Side-chain swaps in a nanobody against a 2Fe-2S ferredoxin-type protein

The target was a 2Fe-2S ferredoxin-type domain-containing protein from Actinomycetes.

Target sequence: MPRFRLRRPEPAPAASSEGRFEVELRRSGRTVAVPPGVTVLDAIRARGVEIESMCRSGICGSCQTRVLAGRVEHRDGFLTEEERERFMTPCVSRAPAGERIVLDL

Starting nanobody, numbered sequentially along the chain: QVQLVESGGGLVQAGGSLRLSCAASGSISDFDFMGWYRQAPGKQRELVAAILSNGIIIYADSVKGRFTLSRDNAKNTVYLQMNSLKPEDTAVYYCNVDTDEEYWGQGTQVTVSS

Predicted structure:
């Protein structure tokens, strides 16, 4: 983290489970911010990028997307451990705060 | 640079209404999202409502049907109309705009008394 701090108030301590991260869309040539409370799926779709999604709960795999780089926090109930090495489910899965992941979209 | 100015917070009795506004200085022609978060003491900051770049509005389940987010593009202002307020809505409300940079307001206190 750079030595300069942002001006905004810091949250109370407690277990912050979610933060802002960025998603680079390799084929579209865009980088999209994903704030807390917004899914990767919704953030990407807001920028006009198409993704299939039937269940939006991480159990059907229809939103499964290839990850080219970056660390993913997997929250789906669909992908195997082998698949999680190269894919994620934008409908439920995220990345750590401050991370930048690259998707094949 | 974008600066965000929040207004409209205050003390209100349960069942009452408040309207928060967040005016942005400068032009916001391209954004990923604009909206409101809130944080009560001892809790995590949570999304309340946001408008995405395609115009879709997202609400937290706890406020659906009671809160309405709207935007005045001509004035670079986002509004949060809060109706049927409950003590559980007591929190500091923060305006947030994300473009290629992240901007936050200083926060405005909303206190709902029973």
């Amino acid at each position: 983290m750079p030595r300069f701090r942002l001006r905004r108030p810091e949250p109370a301590p407690a277990a912050s489970s979610e933060g802002r991260f960025e998603v680079e869309l390799r084929r579209s040539g865009r980088t999209v911010a994903v704030p807390p409370g917004v899914t990767v799926l919704d953030a990407i779709r807001a920028r006009g990028v198409e993704i299939e999604s039937m269940c939006r709960s991480g159990i059907c795999g229809s939103c499964q997307t290839r990850v080219l780089a970056g660390r993913v926090e997997h929250r789906d109930g669909f992908l195997t451990e082998e698949e999680r090495e190269r894919f994620m489910t934008p409908c439920v899965s995220r990345a750590p705060a401050g991370e930048r992941i690259v998707l094949d979209l | 640079q974008v600066q965000l100015v929040e207004s409209g917070g205050g003390l209100v009795q349960a069942g009452g209404s408040l309207r928060l506004s967040c005016a942005a200085s400068g032009s916001i022609s391209d954004f990923d999202f604009m909206g409101w978060y809130r944080q009560a003491p001892g809790k995590q900051r949570e999304l309340v409502a946001a408008i995405l770049s395609n115009g879709i509005i997202i609400y937290a389940d706890s406020v659906k049907g009671r809160f309405t987010l709207s935007r005045d593009n001509a004035k670079n202002t986002v509004y949060l109309q809060m109706n049927s307020l409950k003590p559980e809505d007591t929190a500091v409300y923060y305006c947030n705009v994300d473009t290629d940079e992240e901007y936050w307001g200083q926060g405005t206190q909303v206190t709902v008394s029973s």

All structures and binding effects described here were computed, and none is an experimental finding.

The first step was N54R, and one would expect this variant to bind more weakly than the parent sequence, meaning the best design so far. The binder's N54, in CDR2, had rested against A46 in a helix of the target. With arginine there, the model found no reliable binding pose. A long, positive side chain may have been a poor fit so near the target's own R45 and R47.

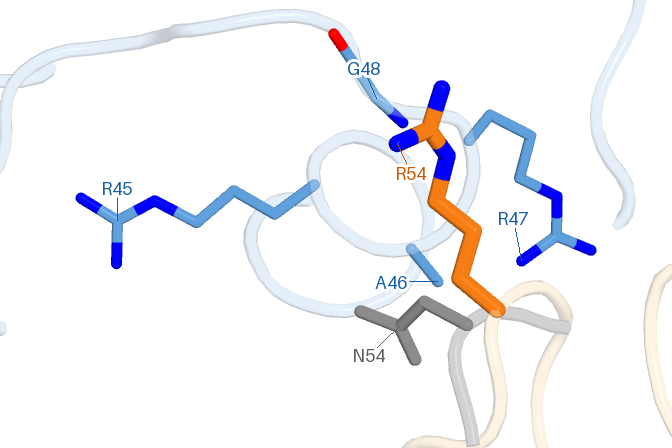
N54R near target R45, A46 and R47, with the old side chain gray, the new one orange and the target's residues blue. In every panel, a dashed line is a polar contact in that particular model; the description keeps to bonds found in a majority of the models.

Put simply, the next swap, D32Y, was predicted to make the binder stick less tightly. Its D32, in CDR1, had done three jobs: touching target A33, hydrogen bonding to that residue's backbone and forming a salt bridge with target R47. Tyrosine is much larger and has no charge to pair with arginine, which may be why the variant could not be placed with confidence.

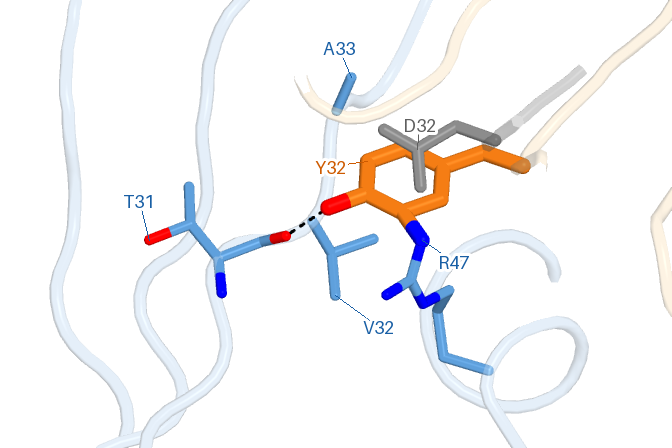
D32Y beside target V32, A33 and R47.

Under D32E+F33G, the predicted interface became far weaker, and no dependable pose emerged. Glutamate kept the charge of the binder's D32 but carried it one carbon farther out, while glycine removed the CDR1 ring that had lain against target P35. Either change could have done the damage, so keeping the charge was not enough in this pairing.

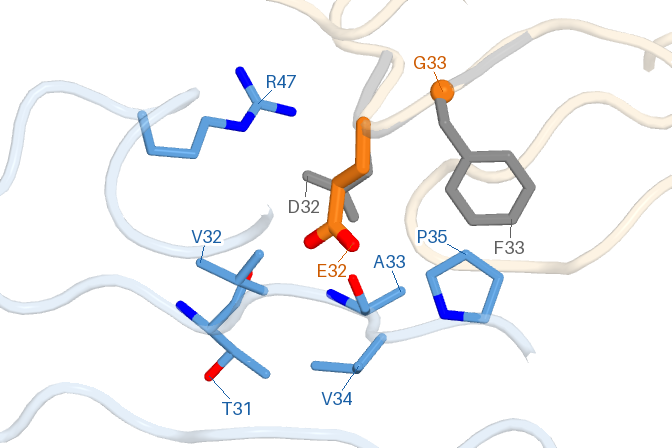
D32E+F33G laid onto the parent's pose, with target A33, P35 and R47.

D32L+S53Y was computed to be unfavorable for binding. Leucine could reproduce neither the salt bridge nor the side-chain hydrogen bond of the binder's D32. In CDR2, tyrosine replaced a serine that had bonded to the backbone of target A46 and touched R47. The variant's pose was uncertain, and the two effects could not be separated.

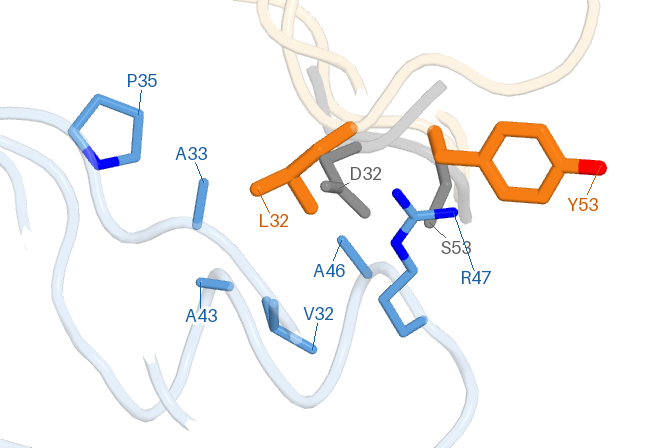
D32L+S53Y near target A33, A46 and R47.

Between the parent sequence and N54R+D98W, the better predicted binder was the parent, by a wide margin. The binder's D98, in CDR3, had packed against target R20 and formed a salt bridge with it. No trustworthy pose remained. Since N54R alone had cost less, replacing this acid with a bulky, neutral ring probably added to the harm.

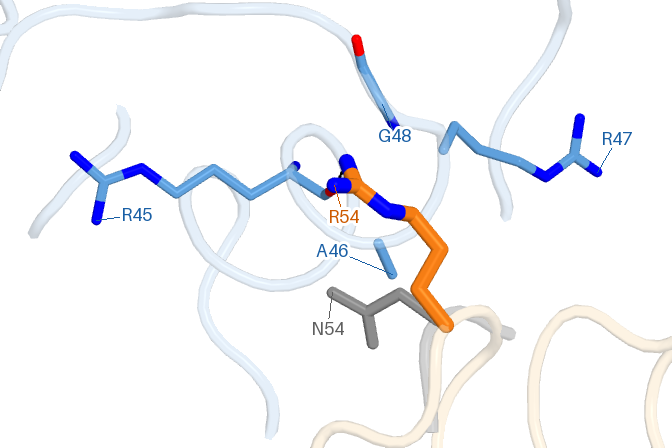
N54R near target R45, A46 and R47.

Carrying S53G, the binder underperformed the parent sequence in predicted binding. Glycine left no side chain to meet target A46 or R47, and the model could not settle on a pose. The lost contacts, or the extra flexibility glycine gives a loop, might have been responsible.

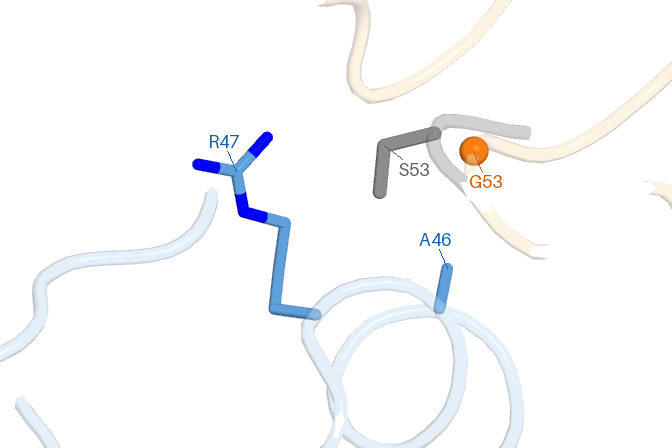
S53G beside target A46 and R47.

With I56L, one would expect tighter binding than with the parent sequence. Isoleucine at this CDR2 position had made no consistent contact, whereas leucine packed against D42 in the target's helix. The two are isomers, but leucine branches farther from the backbone, which apparently brought its tip within reach. This variant became the parent sequence.

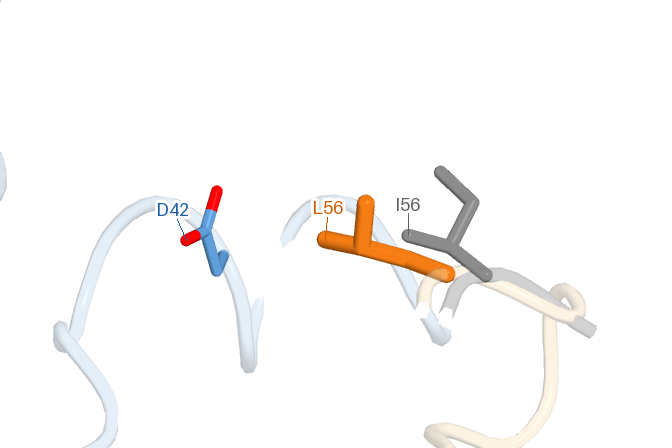
I56L beside target D42.

In short, D30F+L52Y was predicted to make the binder hold on far less tightly. The binder's D30, in CDR1, had formed a second salt bridge with target R47, and its L52, in CDR2, had nestled against target V38, D42 and A46. The variant had no credible pose. Losing the charge, crowding the leucine's site or both could have accounted for that.

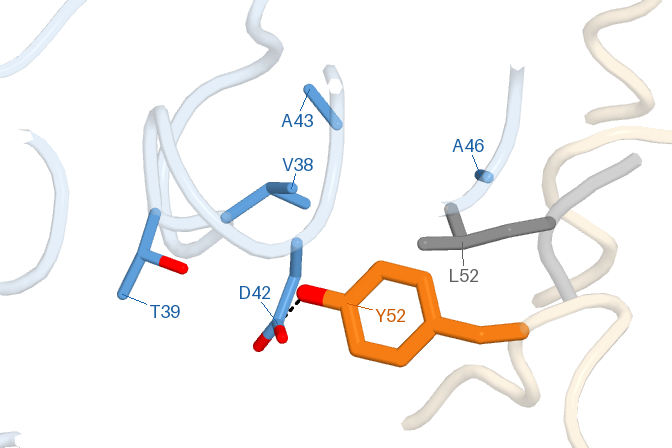
L52Y among target V38, D42 and A46.

Under S53Y alone, the modelled interface became stronger. In the parent, the binder's serine had hydrogen bonded to the backbone of target A46. Tyrosine gave up that bond and packed against target R47, plausibly because an aromatic ring offers arginine a broad, electron-rich face. This suggested that D32L had been the liability in the earlier pair, although that parent had lacked L56. Y53 joined L56 in the parent sequence.

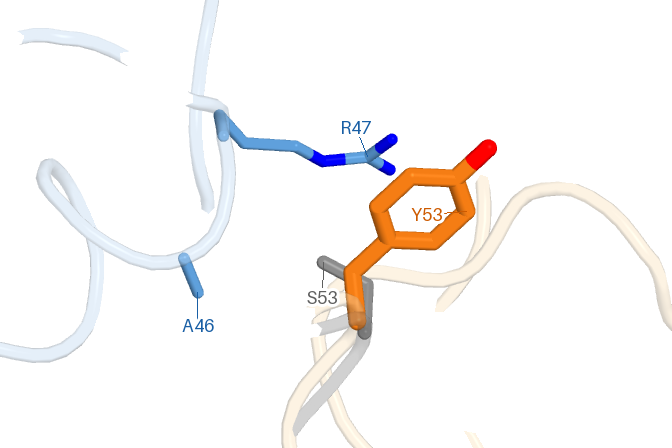
S53Y beside target A46 and R47.

D32I was strongly unfavorable for predicted binding. The binder's aspartate had by then been touching target V32 as well as A33, while keeping its hydrogen bond and its salt bridge to R47. Isoleucine could supply only nonpolar contact, and no convincing pose was found. Like the earlier replacements, this pointed to a need for both the charge and the short reach of aspartate.

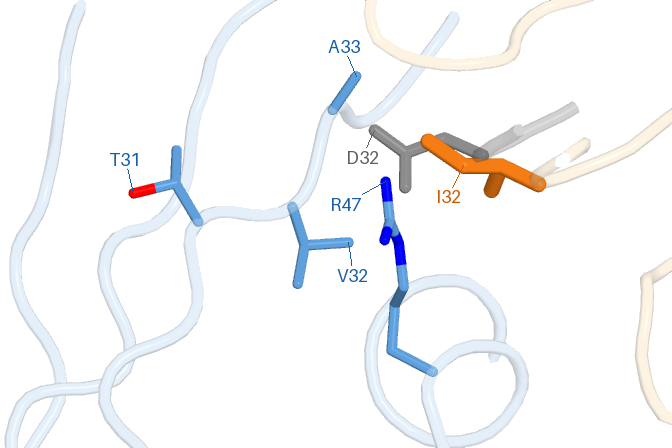
D32I near target V32, A33 and R47.

Of the parent sequence and the E102I variant, the parent was predicted to bind far better. The binder's E102, in CDR3, had only grazed target R20, yet the variant could not be reliably positioned. So light a contact did not explain so large a loss, though attraction between opposite charges can act without close packing.

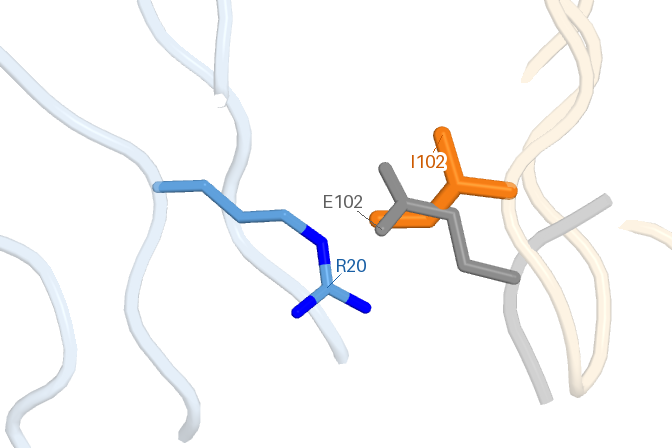
E102I near target R20.

The binder carrying D30S+N54K fell far short of the parent sequence in modelled binding, and its pose was unresolved. Serine removed one of the acids paired with target R47, and lysine put a positive charge where asparagine had touched target A46. Both swaps plausibly made the binder less suited to this arginine-rich helix, though their shares were unknown.

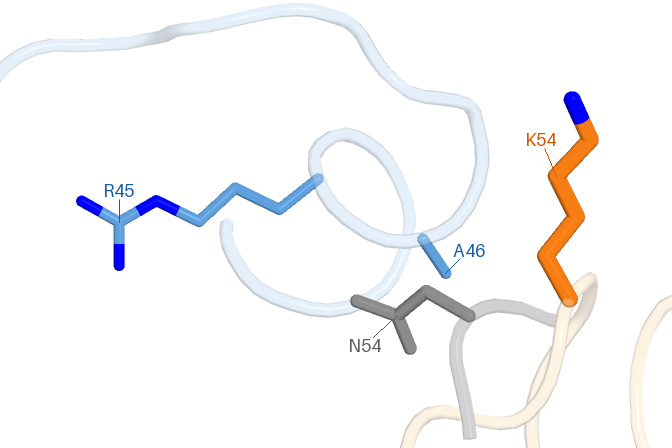
N54K beside target R45 and A46.

One would expect the F33Y+D100G variant to bind more tightly than the parent sequence. The binder's F33 had packed against target P35, and tyrosine kept that contact while also reaching target A33. In CDR3, D100 had had no steady partner, whereas glycine brushed target R20 and E22. The binder's D98 also gained contact with target A33. The added hydroxyl may have extended the ring's reach, and glycine may have let CDR3 settle closer, but neither swap was tested alone. Both were carried into the parent sequence.

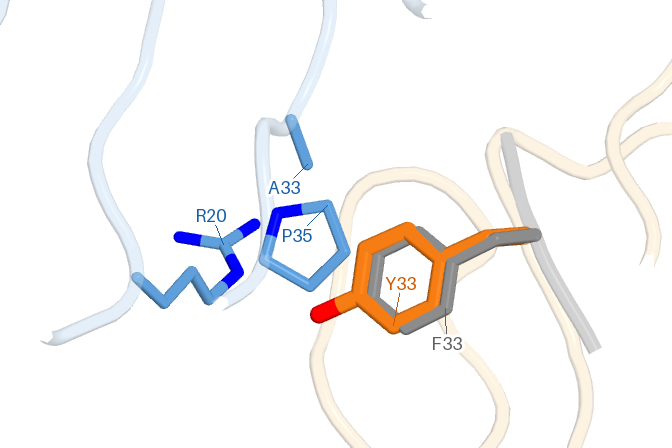
F33Y near target R20, A33 and P35.

Put simply, Y53D was predicted to loosen the binder's grip greatly. Tyrosine had packed against target R47, but aspartate hardly reached it. The binder's D30 also lost its salt bridge to R47, F31 lost its backbone hydrogen bond to R47, and D32 lost touch with target V32, although D98 gained packing on target R20. An acid near an arginine was therefore no guarantee of benefit, and the ring may have helped hold R47 where CDR1 could meet it.

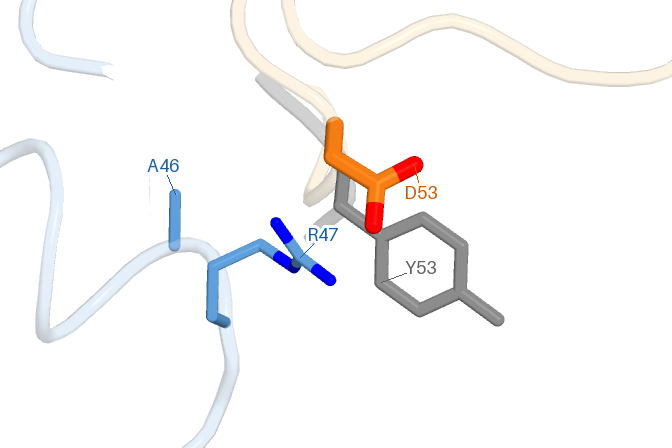
Y53D beside target A46 and R47.

Under D30Q+Y33M, the computed interface became much weaker, with no pose that could be trusted. Glutamine lacked the charge that the binder's D30 had offered target R47. Methionine replaced the flat ring lying against target A33 and P35 with a flexible chain. Either loss could have mattered.

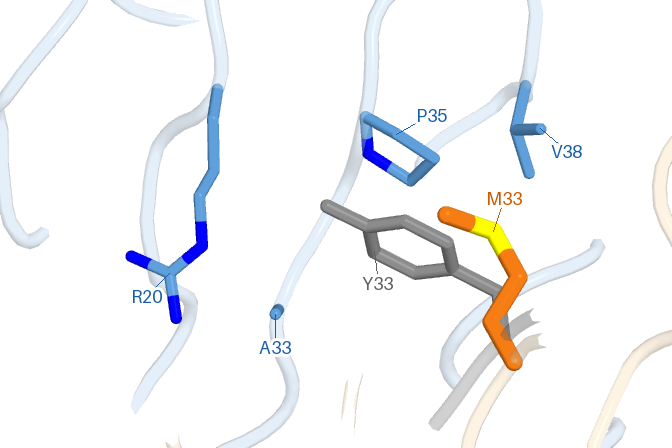
Y33M laid onto the parent's pose, with target A33, P35 and V38.

Y33V was predicted to be highly unfavorable for binding. Where tyrosine had covered target A33 and P35, valine made no lasting contact, and the binder shifted its pose. This single swap suggested that being hydrophobic was not enough at the binder's position 33. An aromatic ring, which stacks well against proline, seemed to be needed.

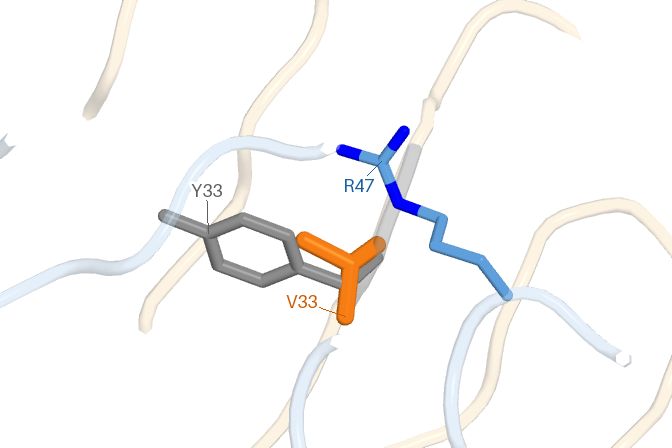
Y33V with the parent binder laid onto the variant's pose, showing target R47.

Comparing Y33I+E102W with the parent sequence, the model favored the parent by far. Isoleucine kept contact with target P35 but lost A33, while tryptophan touched target R20, as glutamate had, and added P36. The binder's Y53 picked up packing on target V32 and A46 and a hydrogen bond to the backbone of A33. However, the bonds from the binder's D30 and F31 to target R47 disappeared, as did the contact of its D32 with target V32. The new contacts apparently could not repay those losses, and neither swap could be singled out.

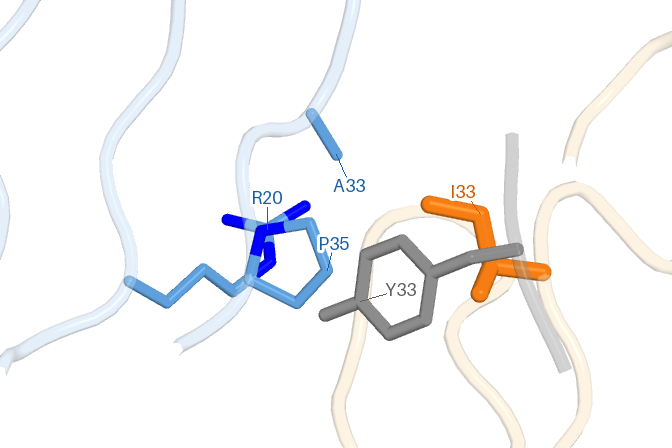
Y33I near target R20, A33 and P35.

The best design overall carried F33Y+S53Y+I56L+D100G. It had a confidently modelled interface and was predicted to bind far better than the starting nanobody.

Final sequence: QVQLVESGGGLVQAGGSLRLSCAASGSISDFDYMGWYRQAPGKQRELVAAILYNGLIIYADSVKGRFTLSRDNAKNTVYLQMNSLKPEDTAVYYCNVDTGEEYWGQGTQVTVSS

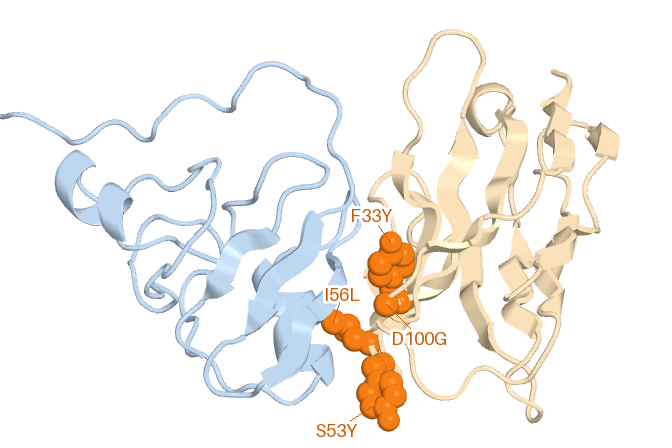
The whole final complex, with the target pale blue, the binder pale orange and the side chains that differ from the start as orange spheres.

Taken together, the predictions favored a binder that surrounded target R47, with salt bridges from D30 and D32, a backbone hydrogen bond from F31 and the ring of Y53 alongside. Every variant that replaced D32 or D30 fared worse, though D30 was never changed alone. The binder's position 33 did best with an aromatic ring against target P35, and tyrosine, introduced together with G100, also reached target A33.

Along the target's helix and nearby V38, the favored design used the binder's aliphatic L52, L56 and I58, with neutral N54 against target A46. Near target R20, the predictions favored keeping the acids D98 and E102. The binder's framework residues Y37 and L47 met target P36 and G37, but they, like F31 and I58, were never varied.

The predictions argued against long positive side chains at binder position 54, glycine or aspartate at 53, nonaromatic residues at 33, and hydrophobic replacements for the acids facing the target's arginines. The favored swaps added packing while leaving the salt bridges intact.